# Side-chain replacements in a minibinder against a CGNR zinc finger protein

The target was a CGNR zinc finger domain-containing protein from Actinomycetes.

Target sequence: MLFTGDTEGALAEAAGLVNTRLDGADQLETVAGLDAFLEVVPMSGERLGTVAELEAVREIRERLRAVWSAADRAEAASLVNAILRDTATTPYLTKHDALDWHLHMTEQDAPLAHRIGAESAMGLLDLIRTDNLGRLKTCAADDCEAVLVDLSRNSSKRYCDTGNCGNRANVAAYRARRRGAEQDVDR

Starting binder sequence: PTREELEAAVRRARREFQRQPAAKRRFRERYGGPGGISERQFAEWFRLHSNVRRAFFALGRAETRLAAS

Folding the sequences together gives this model.
Amino acid sequence: MLFTGDTEGALAEAAGLVNTRLDGADQLETVAGLDAFLEVVPMSGERLGTVAELEAVREIRERLRAVWSAADRAEAASLVNAILRDTATTPYLTKHDALDWHLHMTEQDAPLAHRIGAESAMGLLDLIRTDNLGRLKTCAADDCEAVLVDLSRNSSKRYCDTGNCGNRANVAAYRARRRGAEQDVDR
Amino acid sequence: PTREELEAAVRRARREFQRQPAAKRRFRERYGGPGGISERQFAEWFRLHSNVRRAFFALGRAETRLAAS
């Protein structure tokens, strides 16, 4: 494990949130879509179910997406610091839900977007301060806009987890080799 | 693909997505969540989380394909 389980979970969920808007489609266009997403990312605390709450989550999503496009470590840090400044409170230690003492950056009654933003930004903070920005990648599949966090031991992950991009690339490479071999056989 | 095949794909993806949260909830009820569990149990929890995420995106893709038909 490269990071703590909480950090790796937060990073995976940040990428998951960013990927709710891909390829001209947005799974967070409605409150029902946000409800479905929150089954993916169980968050403790209050849930209002309002359009304002949805729009705030959509805004945080776009701020998080920008970290994947940062030109360097300093820009990534600046973006993450801005999110933390807007969403997090003074850090405190807490113990709840069969979890041992751990760090919290928001209250349970904080806006949902702040709880999501602070938790995601804490994961990105760890990644940046350990000099792992290169693990923030975009999918290597043609015409895929998805982002990923490469948590593989040797930093070798190239494809997103939203679908079948890795398998599609492998099939395409196999077919290209077969076409080349078929053309050469007649020579 | 026909519209009927696209509709069936949406129904399959929705059913799979709806099944995933129950499995994760059952794990949480049994072990109390990801904190304070063994590394092996955490890997299983993380796998269940990944399954829910994957099903969510598959449903979104199926719905988009149907809407474009």

All structures and binding outcomes here were predicted by computer, not measured.

## 1. V52A

Replacing V52 in the binder's second helix with alanine raised predicted affinity greatly. Alanine still rested against target V40, as valine had, while binder R53 lost its contact with that residue. Trimming the branched side chain may have let the helix sit more comfortably against the target. The mutant became the best design so far.

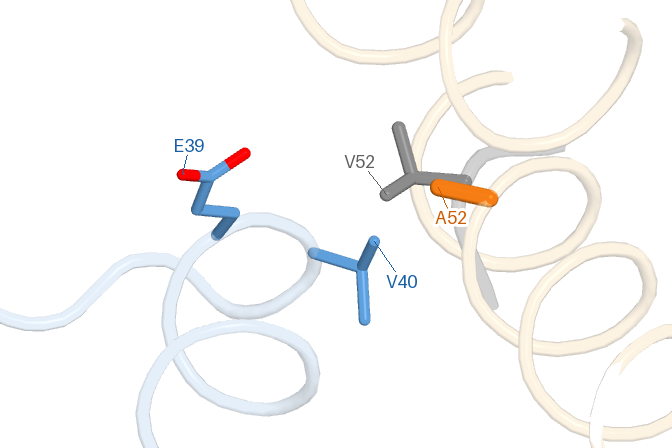
V52A near target E39 and V40, with the old side chain in gray, the new one in orange and target residues in blue. These views use one predicted model apiece and draw its polar contacts as dashes; the discussion ignores those that don't recur across predictions.

## 2. R61N

Toward the end of the second helix, R61N was predicted to impair binding. Arginine had hydrogen-bonded to the backbone of target T162, whereas the shorter asparagine kept no consistent contact. The binder also moved, bringing its P34, G35 and F42 against target G5, D6 and E8, respectively. Those gains evidently did not compensate, and R61 was kept.

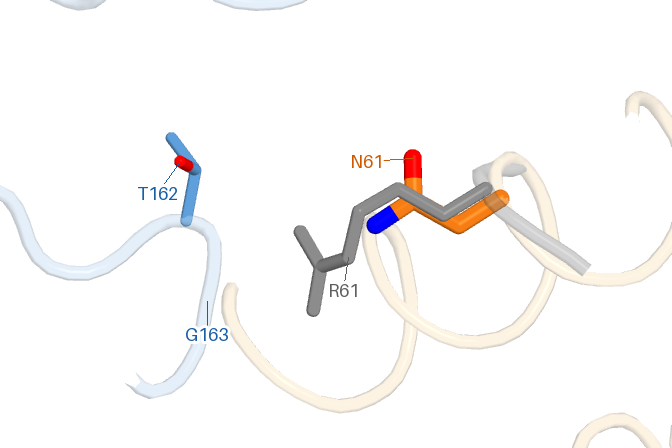
R61N with target T162 and G163.

## 3. A52M

The calculation disfavored A52M. Methionine reached target E39 as well as V40, but binder H49 lost its contact with target P42. Since both valine and methionine fared worse than alanine, this spot probably had room for only a small side chain. A52 stayed.

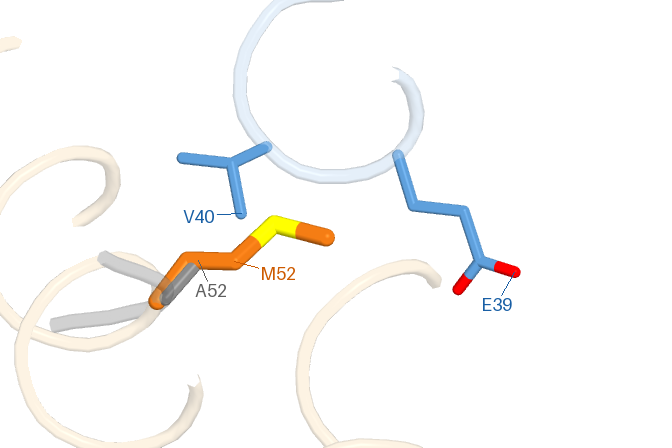
A52M beside target E39 and V40.

## 4. F46A

F46A, in the second helix, was predicted to be neutral. The phenylalanine ring had leaned on target A12, and alanine no longer reached the target reliably. The ring therefore seemed to contribute little, but removing it brought no advantage and the replacement was not adopted.

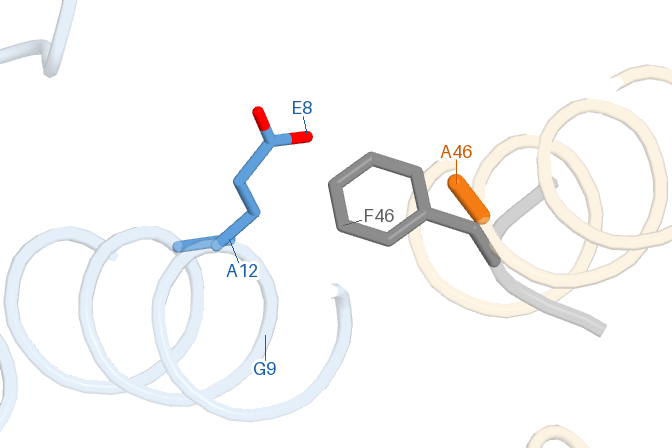
F46A with target E8, G9 and A12.

## 5. G60Y

Predicted affinity fell sharply with G60Y. This second-helix glycine had just grazed target Q27, and with tyrosine the binder could not be placed on the target with confidence. A likely explanation was that the helix passed too close to the target here to admit a ring. G60 was retained.

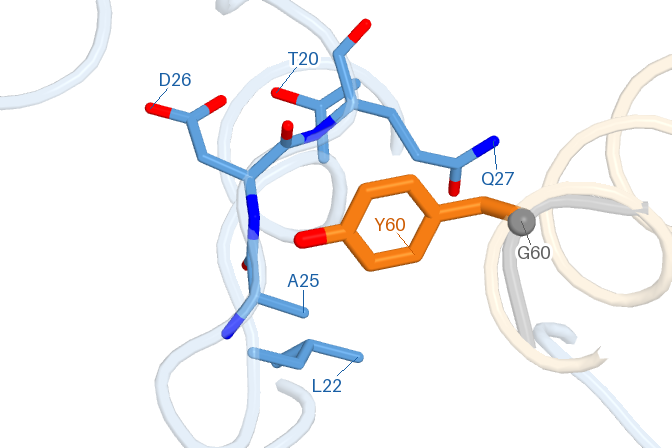
G60Y laid onto the earlier design's pose, with target T20, L22, A25, D26 and Q27.

## 6. R61H

R61H was predicted to be strongly deleterious. Where arginine had bonded to the backbone of target T162, histidine left the whole binding arrangement uncertain, so its contacts could not be read. Like asparagine, it lacked arginine's length and flexibility, which may have mattered beside this target loop. The mutant was dropped.

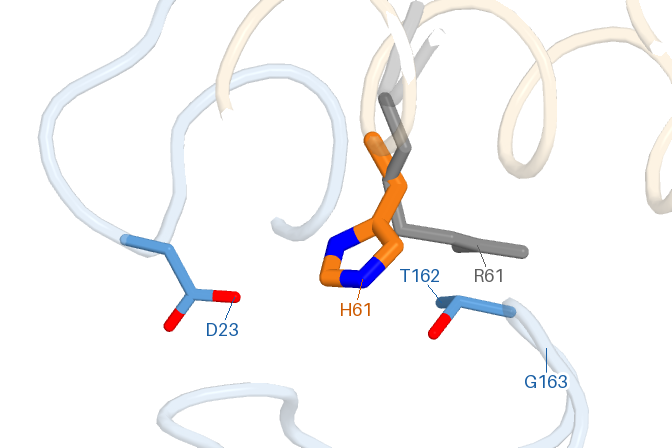
R61H near target D23, T162 and G163.

## 7. F42M, G60S and R61Y

Together, the second-helix replacements F42M, G60S and R61Y greatly decreased predicted affinity. Previously, F42 had lain against target M1 and G5, G60 had skimmed target Q27, and R61 had bonded to the target T162 backbone. The mutant yielded no reliable bound arrangement. Positions 60 and 61 had each proved sensitive already, but the loss could not be assigned to any one replacement. None was kept.

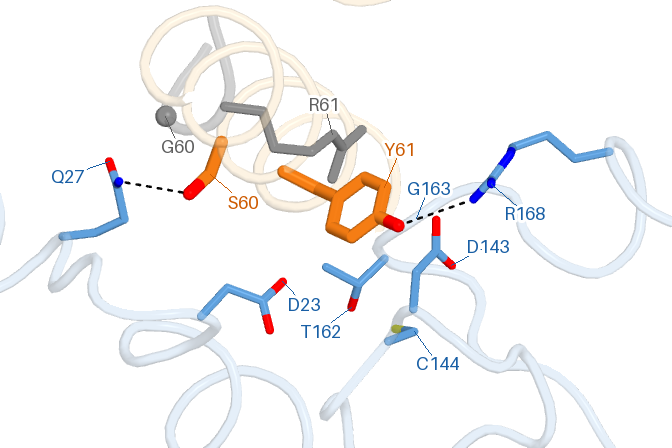
R61Y and G60S with target D23, Q27, D143, C144, T162, G163 and R168.

## 8. R53N

R53N, in the second helix, was predicted to improve binding substantially. Arginine had pressed against target A12, while asparagine only brushed target G16, V40 and D161. The binder settled into a different position: F17 and P21 in its first helix gained contact with target E39, and its K24 formed a salt bridge with target E13. Binder H49 lost contact with target P42.

Because asparagine itself touched so little, the benefit plausibly came from removing a long side chain and letting the first helix engage better. This mutant, carrying V52A and R53N, became the best design so far.

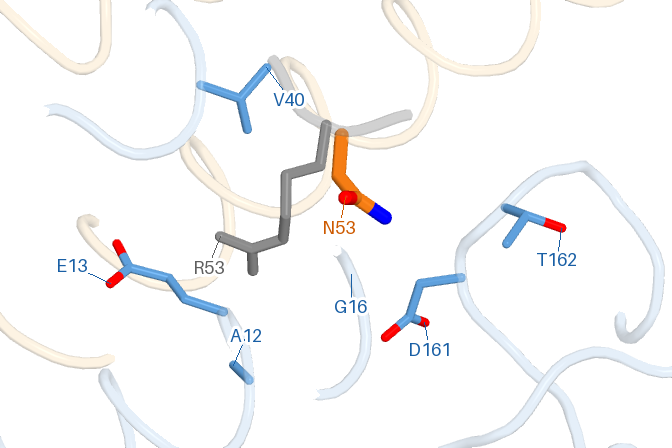
R53N among target A12, E13, G16, V40, D161 and T162.

## 9. E29I

Predicted affinity was essentially unchanged by E29I in the first helix. Glutamate had made only glancing contact with target A98, and isoleucine made none that persisted. The position seemed too peripheral for a hydrophobic side chain to find a partner, and E29 remained.

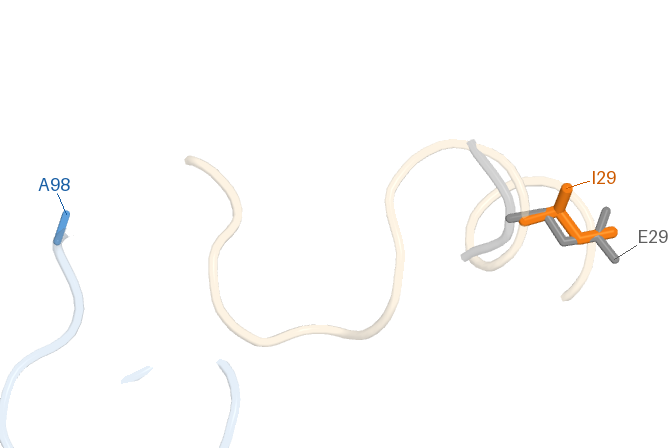
E29I and target A98.

## 10. W45S

The calculation strongly disfavored W45S in the second helix. Tryptophan had covered target G9 and E13, whereas serine made a hydrogen bond to target E8. Binder F46 gained contact with target L151, and binder H49 with target G9 and A12. However, binder R25 lost its salt bridge to target E39, and binder P34 came away from target G5 and G9.

A glycine leaves an open patch on a helix that a broad ring can fill. Losing that cover probably cost more than the new contacts returned. W45 was kept.

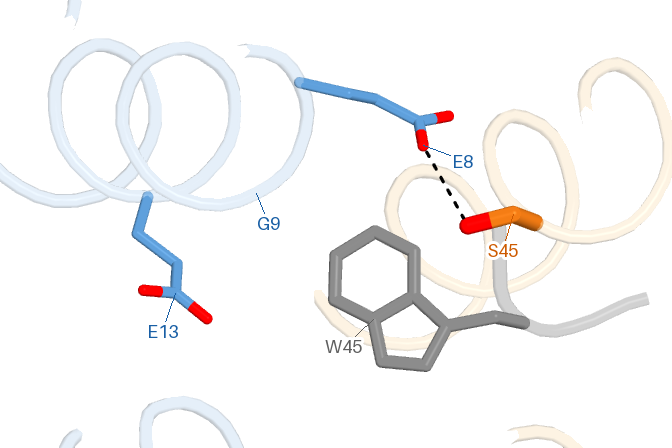
W45S with target E8, G9 and E13.

## 11. R54W

R54W, in the second helix, made no clear difference to predicted affinity. Arginine had lightly touched target D161, T162 and G163, and tryptophan lay more firmly against G163. Meanwhile, binder K24 traded its salt bridge with target E13 for contacts with target V40 and P42. The gains and losses may have cancelled, and R54 stayed.

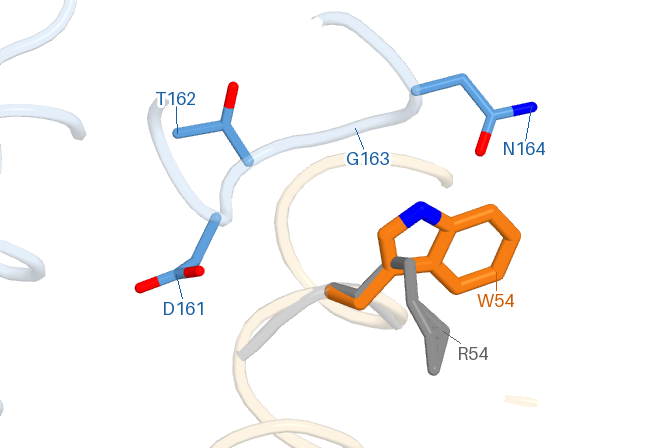
R54W beside target D161, T162, G163 and N164.

## 12. P21S, F46M and T64R

Predicted affinity increased when P21S in the first helix was combined with F46M and T64R in the second. Serine preserved proline's contact with target E39. Methionine fitted against target A12 and arginine against target A25, where the old side chains had made only light contact. Binder F57 lost contact with target G16.

The longer-reaching or more flexible side chains may have fitted better, and removing proline may have relaxed the first helix, but their contributions could not be separated. All three were carried into the new best design so far.

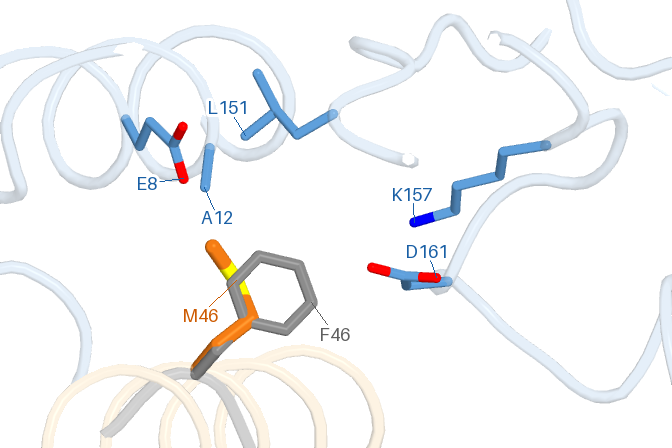
F46M with target E8, A12, L151, K157 and D161.

## 13. G60D

With G60D, predicted affinity fell steeply. Glycine's slight contact with target Q27 gave way to a complex that could not be modelled with confidence. Aspartate is much smaller than tyrosine yet also fared badly, suggesting that even a modest side chain was hard to accommodate. Its charge may have added a penalty. Glycine again stayed.

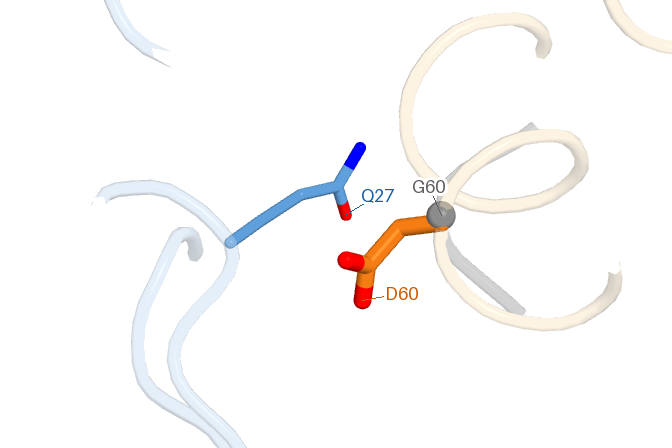
G60D laid onto the earlier design's pose, beside target Q27.

## 14. R25E

The first-helix charge reversal R25E was predicted to be neutral. Arginine's salt bridge with target E39 disappeared, and glutamate merely brushed target P42. Binder S21 gained a hydrogen bond to target E39, which may have compensated. The salt bridge thus appeared dispensable, though the mutant was not taken forward.

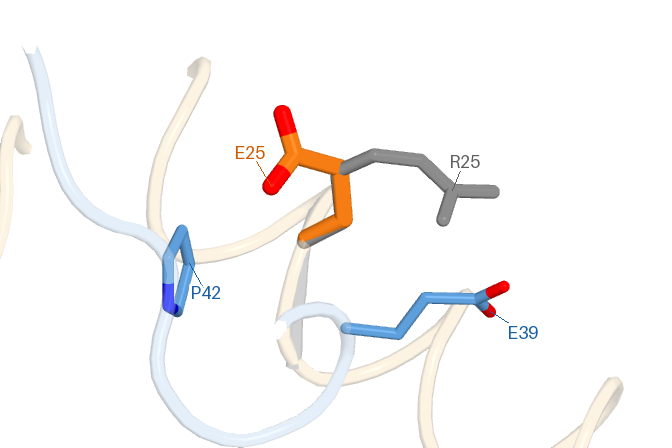
R25E near target E39 and P42.

## 15. R28K, G33P and E39D

Combining R28K, G33P and E39D in the binder left predicted affinity about where it was. In the first helix, lysine touched target P42 more lightly than arginine had. In the connecting loop, proline made fuller contact with target L99 than glycine had. In the second helix, the shorter aspartate lost glutamate's hydrogen bond to the target M1 backbone and only grazed that residue. Contact with target G9 passed from binder P34 to binder F42. Small effects could have offset one another, and none of the replacements was adopted.

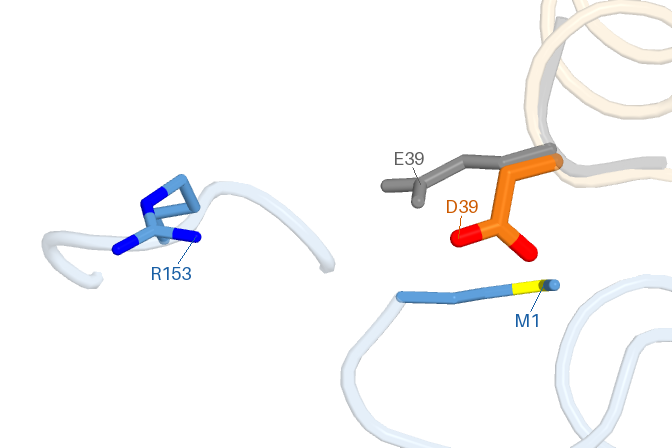
Binder E39D with target M1 and R153.

## 16. R61M

R61M was predicted neither to improve nor to impair binding appreciably. Methionine lost the hydrogen bond to the target T162 backbone and formed no lasting contact in its place. That bond was therefore unlikely to explain the earlier losses with asparagine and histidine. A long, flexible side chain seemed to be what mattered, although the contacts did not show why. R61 was retained.

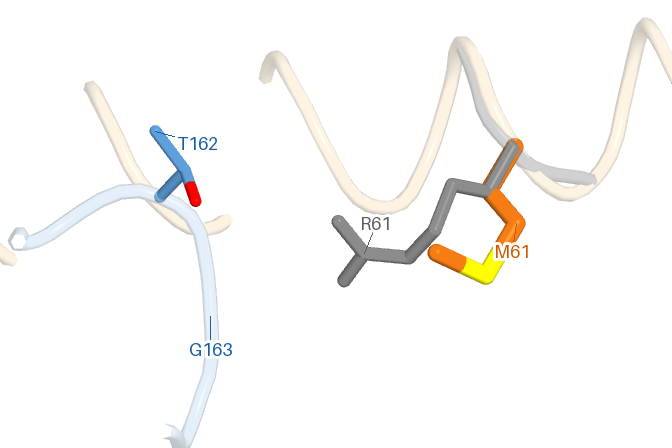
R61M with target T162 and G163.

## The final design

The best design overall was mutant 12, carrying P21S, F46M, V52A, R53N and T64R. Its predicted affinity was far above that of the starting binder, and its interface was modelled with confidence.

Final binder sequence: PTREELEAAVRRARREFQRQSAAKRRFRERYGGPGGISERQFAEWMRLHSNANRAFFALGRAERRLAAS

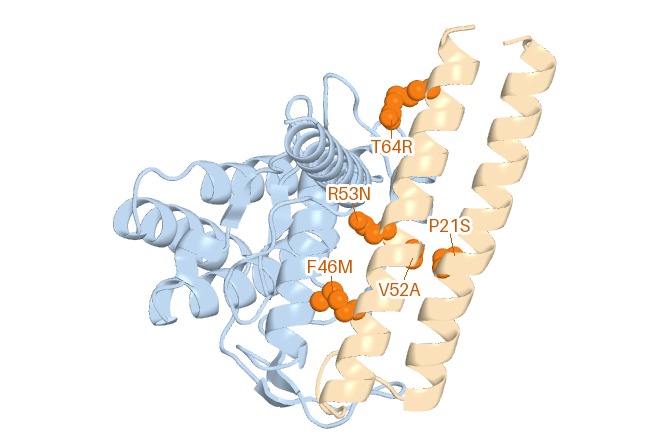
The whole final complex, with the target in pale blue, the binder in pale orange and side chains that differ from the start as orange spheres.

## What the target wanted from a binder

The predictions favored a second helix that combined large aromatic side chains with small residues at close approaches. Binder W45, over target G9 and E13, was the clearest case for a broad ring. Binder F56 lay against target T20, Q27, A36, F37 and V40, and binder F57 against target N19, T20 and T162, though neither was varied. Binder F42 covered target M1, G5 and E8 but was never replaced alone.

Small side chains were favored nearby: alanine at binder position 52 against target V40, asparagine rather than arginine at 53, and glycine at 60 beside target Q27. Position 61, by target T162, suited a long, flexible residue such as arginine or methionine. Binder S21, M46 and R64 were favored as a set.

The first helix added F17 against target A36, E39 and V40, and a salt bridge from K24 to target E13. Binder positions 25, 29 and 54 tolerated the very different side chains tried there.

The predictions argued against more bulk at 52, tyrosine or aspartate at 60, asparagine or histidine at 61, and exchanging the ring at 45 for a small polar group.